# Substitutions in a nanobody against a UBN2 domain-containing protein

The target was a UBN2 domain-containing protein from Hibiscus trionum.

Target sequence: MSSCKDAKEVWDKLEVTYEGTNEVNETKIGLLNLKYENFKMEPDEDVTNMFDRFSTITNELKGYGEIISEDKLVRKLLYSLPESWDSKKTAIIEAKNLKTLKLDELMGSLLTLEIMKK

Starting nanobody, numbered sequentially: QVQLQESGGGLVQAGGSLRLSCAGSGRGLSFKVVAWFRQAPGKEREFVSSIYLTLDIIVYRDSVKGRFTIARDNAANAVYLQMNSLKPEDTAVYYCAASFKGRNEYYWGQGTQVTVSS

This is the structural model for those sequences.
Amino acid sequence: MSSCKDAKEVWDKLEVTYEGTNEVNETKIGLLNLKYENFKMEPDEDVTNMFDRFSTITNELKGYGEIISEDKLVRKLLYSLPESWDSKKTAIIEAKNLKTLKLDELMGSLLTLEIMKK
Amino acid sequence: QVQLQESGGGLVQAGGSLRLSCAGSGRGLSFKVVAWFRQAPGKEREFVSSIYLTLDIIVYRDSVKGRFTIARDNAANAVYLQMNSLKPEDTAVYYCAASFKGRNEYYWGQGTQVTVSS
Repeated sequence: MSSCKDAKEVWDKLEVTYEGTNEVNETKIGLLNLKYENFKMEPDEDVTNMFDRFSTITNELKGYGEIISEDKLVRKLLYSLPESWDSKKTAIIEAKNLKTLKLDELMGSLLTLEIMKK
Repeated sequence: QVQLQESGGGLVQAGGSLRLSCAGSGRGLSFKVVAWFRQAPGKEREFVSSIYLTLDIIVYRDSVKGRFTIARDNAANAVYLQMNSLKPEDTAVYYCAASFKGRNEYYWGQGTQVTVSS
């Protein structure tokens, strides 16, 4: 780096590269948040597959520093169930305090219903 | 054809312990979900405990928390339910239900009797 022009050019490249990386990360976070907000149980999907897909999204968000509180995760997952689960969803909402319900406990309740139905 | 076999039931005095085991037949099958249910005479079958082996998610019925432990037995390719501090109200036929990786069906064992005398 023998001249001010050469040094400035190198610095400008580093800034553009850094800013591009930040925009790529913000775009990825935005896409993950859309996947989270649009998350639904798929037709004929079993509870474990739904949980695995949900966990993948939330773990990727966590990797970018986006932490979602457990009560929000529980609510989101519960409201991601299809209409065929409506009576069971209502029963869980009425029997439990959604502010204290753990995600693992919700999974256990859903698994119980799935196993007993099959 | 896959079959589940429970073992370890019996008669025990209150305060005693039993270990139930759930083993699957069939070479190359790995458990995905294992759950224990129980049914007392004249009552509905009820959930006791479950394990989702992929994420190590373990759930217990409230009345057995701290007394029962569900775990993988890697040496036996089985899942067990350790039942400590047994009470007369734990008397029931205990059933294992399970699913395997790569399959969506749930399989049930024949049940094993647990009797807790006072």

All structures and binding effects here were computed rather than measured, so experiments might show something different.

## I to H at position 57

Changing I to H at position 57, in the binder's CDR2, was predicted to be strongly deleterious. I57 had rested against target F51, D104 and M107, whereas the variant had no reliable binding pose. Polar histidine probably suited this largely hydrophobic patch poorly. The starting nanobody remained the best design so far.

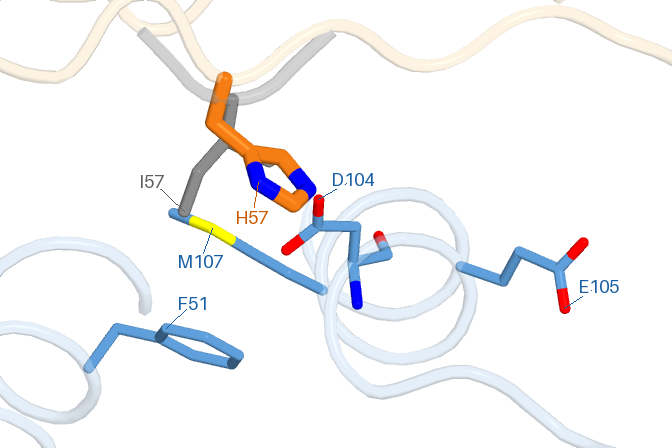
I to H at position 57, overlaid on the earlier pose, with the old side chain gray, the new one orange and target F51, D104, E105 and M107 blue. Dashes in these pictures mark polar contacts in a single prediction; the text follows the consensus of the predictions, so the two can differ.

## N to E at position 104

With N to E at position 104, in CDR3, the nanobody was predicted to bind more weakly. N104 had formed a backbone hydrogen bond with target K118. Glutamate can pair with lysine, but here it found no lasting contact, and the substitution was dropped.

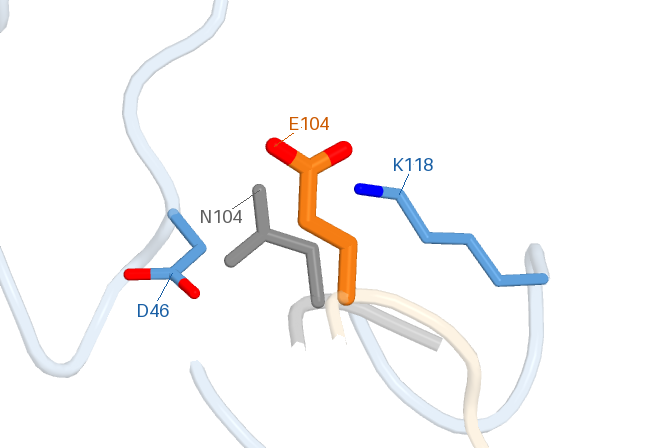
N to E at position 104, with target D46 and K118.

## Y to K at position 106

The design with Y to K at position 106 was expected to be a much weaker binder. This CDR3 tyrosine had hydrogen-bonded to target E114 and lain against E114, I115 and K118. With lysine, no dependable pose emerged, suggesting that a charge complementary to E114 could not replace the ring.

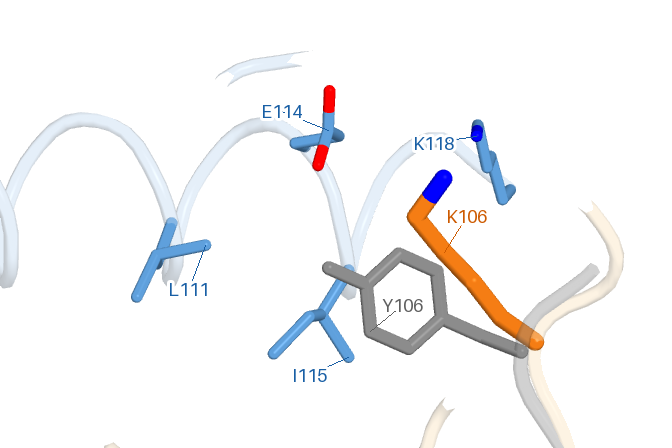
Y to K at position 106, overlaid on the earlier pose, with target E114, I115 and K118.

## Y to P at position 52, A to G at 97, N to I at 104 and Y to R at 106

Together, these four substitutions were predicted to be highly deleterious. In CDR2, Y52 had touched target T48, D52 and M107 and hydrogen-bonded to D52. In CDR3, A97 had grazed target I115, while N104 and Y106 had both engaged K118. The variant could not be placed with confidence. Losing two interface tyrosines was a plausible cause, though no substitution was isolated.

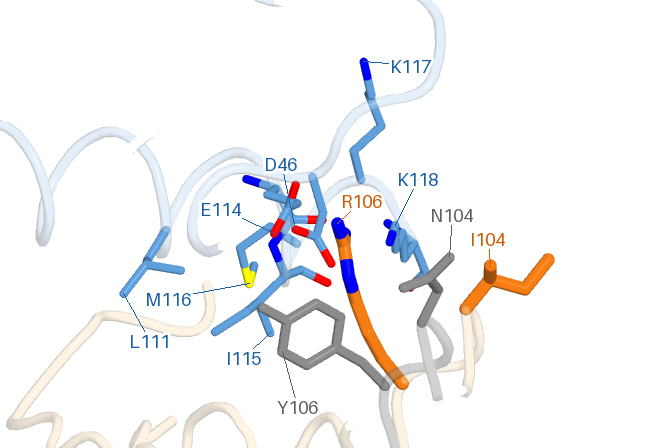
Y to R at position 106 and N to I at 104, overlaid on the earlier pose, with target E114, I115 and K118.

## Y to I at position 106

Substituting Y to I at position 106 gave a design predicted to bind far more weakly. The tyrosine's contacts with target E114, I115 and K118 gave way to an uncertain pose. Neither lysine nor hydrophobic isoleucine sufficed, so the site probably depended on the ring, its hydroxyl or both.

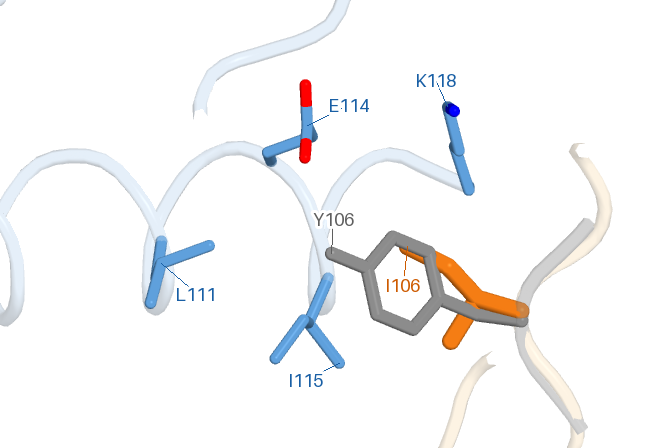
Y to I at position 106, overlaid on the earlier pose, with target E114, I115 and K118.

## L to F at position 55

A weaker binder was expected from L to F at position 55, in CDR2. Leucine had only brushed target D52 and S55, whereas phenylalanine settled against F51. Binder K32 gained a hydrogen bond to target T48, but binder K65 lost its salt bridge to target E105, and binder W108 lost contact with M116. Those losses may have outweighed the gains.

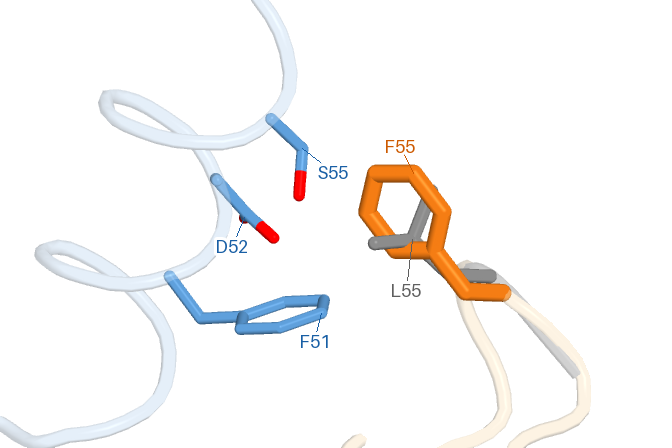
L to F at position 55, with target F51, D52 and S55.

## Y to I at position 52, L to F at 55, V to E at 59 and Y to F at 106

This combination was predicted to bind more weakly than the starting nanobody, still the best design so far. All four positions changed partners in a different pose. Binder I52 met target T27 and K28, F55 met G20 and V24, and F106 met G30, L31 and L34. Binder position 59 traded packing against target G108 for a salt bridge with K35. These contacts said little about the original site.

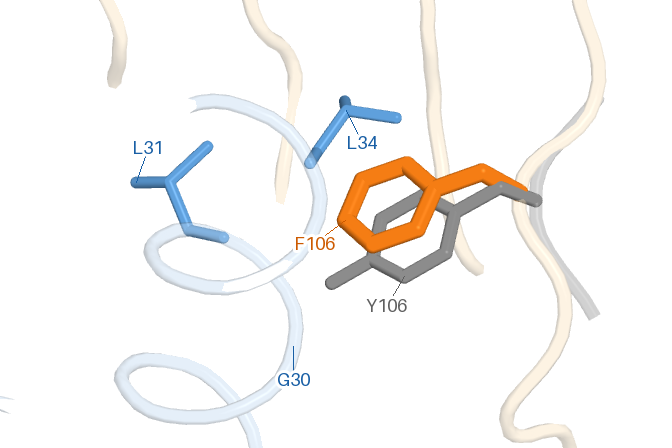
Y to F at position 106, with the old binder overlaid on the new pose beside target G30, L31 and L34.

## G to D at position 28, K to R at 32, V to F at 33 and Y to L at 52

These substitutions were predicted to be strongly deleterious as a group. In CDR1, G28 had made no stable contact, K32 had formed a salt bridge with target D46, and V33 had touched L111. No reliable pose remained. Crowding at position 33 or loss of the Y52 ring could have contributed.

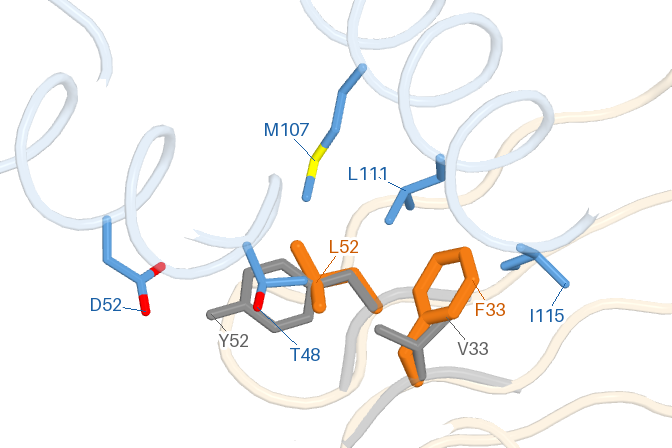
Y to L at position 52 and V to F at 33, overlaid on the earlier pose, with target T48, D52, M107 and L111.

## V to T at position 33

On its own, V to T at position 33 was expected to make a much weaker binder. Valine had packed against target L111, and the variant had no trustworthy pose. Threonine is similar in shape but replaces a methyl with a hydroxyl, so polarity was the likely problem.

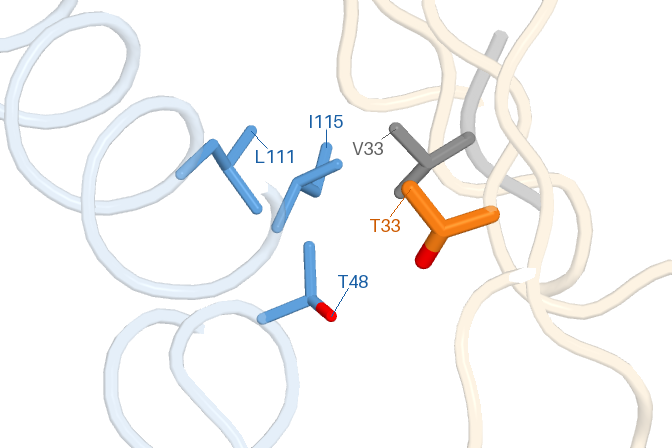
V to T at position 33, with target T48, L111 and I115.

## Y to F at position 52 and I to L at 57

The design carrying both CDR2 substitutions was predicted to bind more tightly and became the best design so far. F52 lost the tyrosine's contacts with target D52, including the hydrogen bond, but kept T48 and M107 and reached L111. L57 retained target D104 and M107 but not F51.

Elsewhere, binder K32 and L55 gained packing against target T48, and L55 against D52, while framework F47 and K65 lost their contacts with target T112 and E105. A closer hydrophobic fit may have explained the gain, but neither substitution could be credited alone.

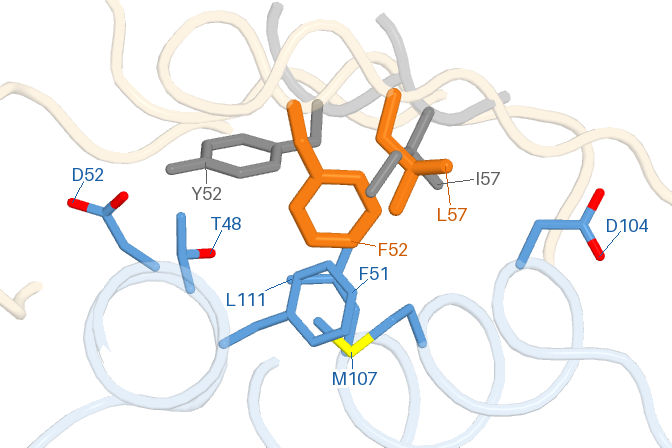
Y to F at position 52 and I to L at 57, with target T48, F51, D52, D104, M107 and L111.

## S to T at position 30, T to F at 54, L to F at 55 and D to G at 56

Adding these four substitutions was predicted to be beneficial, and all were carried forward. Binder T54 had only grazed target T48, whereas F54 lay against D52. Position 55 moved from target T48, F51 and D52 to a helical stretch comprising D52, S55, T56 and N59. Binder positions 30 and 56 made no lasting contact before or after.

Phenylalanine at 55 had been unfavorable alone, so its value apparently depended on its neighbors. The flexible glycine beside it may have let the ring sit differently.

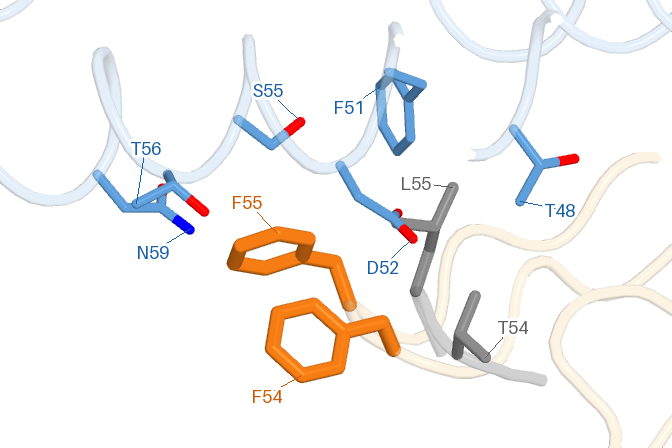
L to F at position 55 and T to F at 54, with target D52, S55, T56 and N59.

## F to L at position 55 and K to P at 101

With this pair, the nanobody was predicted to bind much more weakly than the best design so far. L55 returned to target T48, F51 and D52, giving up S55, T56 and N59, and binder F54 lost its contact with D52. Position 101 had no steady partner either way, although proline could have distorted CDR3. Neither substitution was kept.

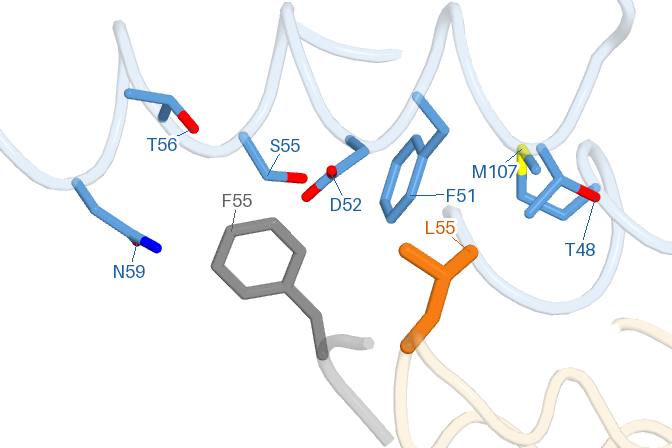
F to L at position 55, with target T48, F51, D52, S55, T56 and N59.

## V to Y at position 33 and F to Y at 52

Introducing both tyrosines was predicted to be highly deleterious. Binder V33 and F52 had shared target T48 and L111, with F52 also touching M107, but the variant's pose was unresolved. Since tyrosine at 52 had been tolerated originally, bulk at 33 was the likelier cause.

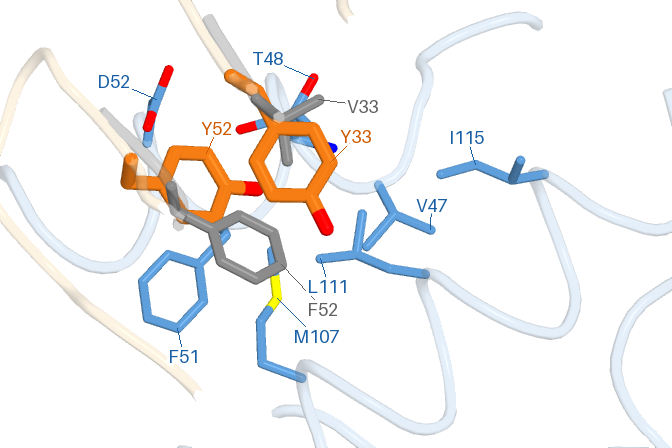
F to Y at position 52 and V to Y at 33, with target T48, M107 and L111.

## E to R at position 105

A stronger binder was expected from E to R at position 105, in the nanobody's CDR3, and this became the best design so far. Neither side chain touched the target consistently, so the contacts did not explain why reversing the charge helped.

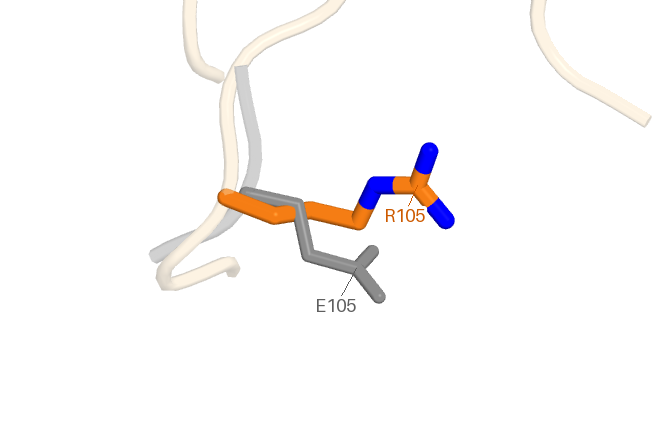
E to R at binder position 105, with no target residue near enough to draw.

## S to G at position 50 and I to V at 58

These two CDR2 substitutions were predicted to be roughly neutral and were not retained. Glycine lost serine's faint contact with target L111, while valine, like isoleucine, just brushed D104. Both positions appeared peripheral.

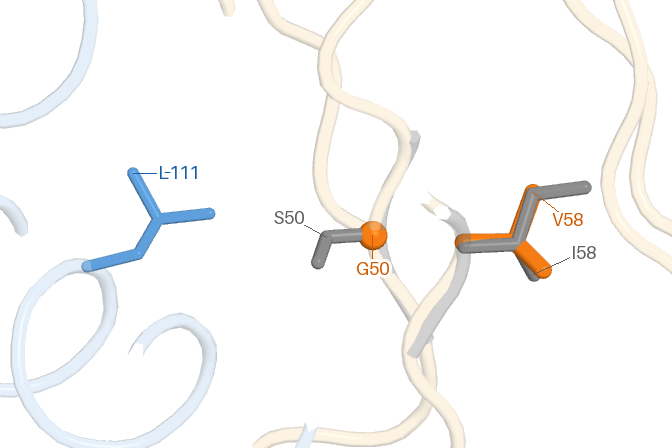
I to V at position 58 and S to G at 50, with target L111.

## F to I at position 55 and V to L at 59

This design was expected to be a far weaker binder and was set aside. F55 had covered target D52, S55, T56 and N59, and V59 had sat against D104 and G108. No convincing pose survived, perhaps because the ring was lost or the larger leucine crowded the target helix.

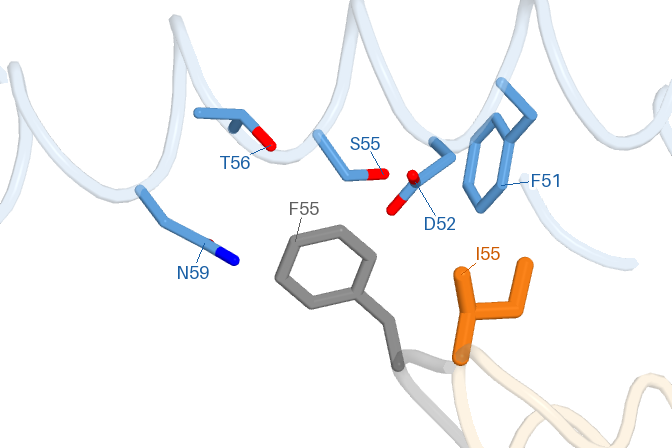
F to I at position 55, with target D52, S55, T56 and N59.

## The resulting nanobody

The best design overall was predicted to bind far more tightly than the start, with a confidently modelled interface. It combined S to T at position 30, Y to F at 52, T to F at 54, L to F at 55, D to G at 56, I to L at 57 and E to R at 105.

Final sequence: QVQLQESGGGLVQAGGSLRLSCAGSGRGLTFKVVAWFRQAPGKEREFVSSIFLFFGLIVYRDSVKGRFTIARDNAANAVYLQMNSLKPEDTAVYYCAASFKGRNRYYWGQGTQVTVSS

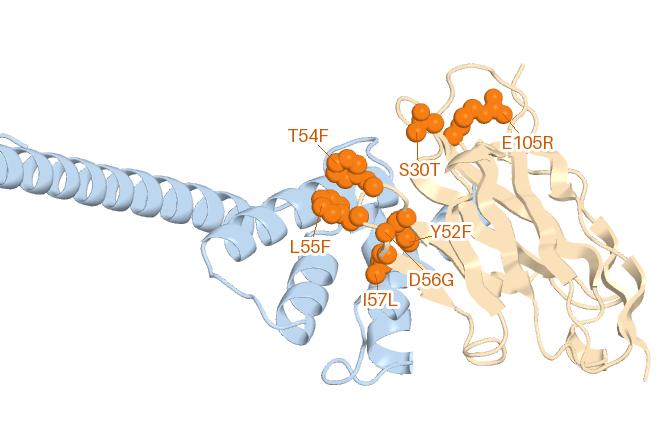
The whole final complex, with the target pale blue, the binder pale orange and side chains that differ from the start as orange spheres.

## What the predictions favored

The predictions favored a hydrophobic center over target M107 and L111, built from a small nonpolar valine at binder position 33, an aromatic ring at 52 and an aliphatic side chain at 57. Binder Y106 packed around target I115 and hydrogen-bonded to E114, while framework F37, R45 and W108 covered M116. Binder K32 supplied a positive charge for target D46, and V59 fitted against G108. Phenylalanines at 54 and 55 were favored as part of a group that included G56, and arginine at 105 helped without a steady contact.

The predictions argued against polar replacements at 33 or 57, glutamate at 104 and nonaromatic residues at 106. Combinations that enlarged position 33 or removed the ring at 52 or 55 also fared poorly.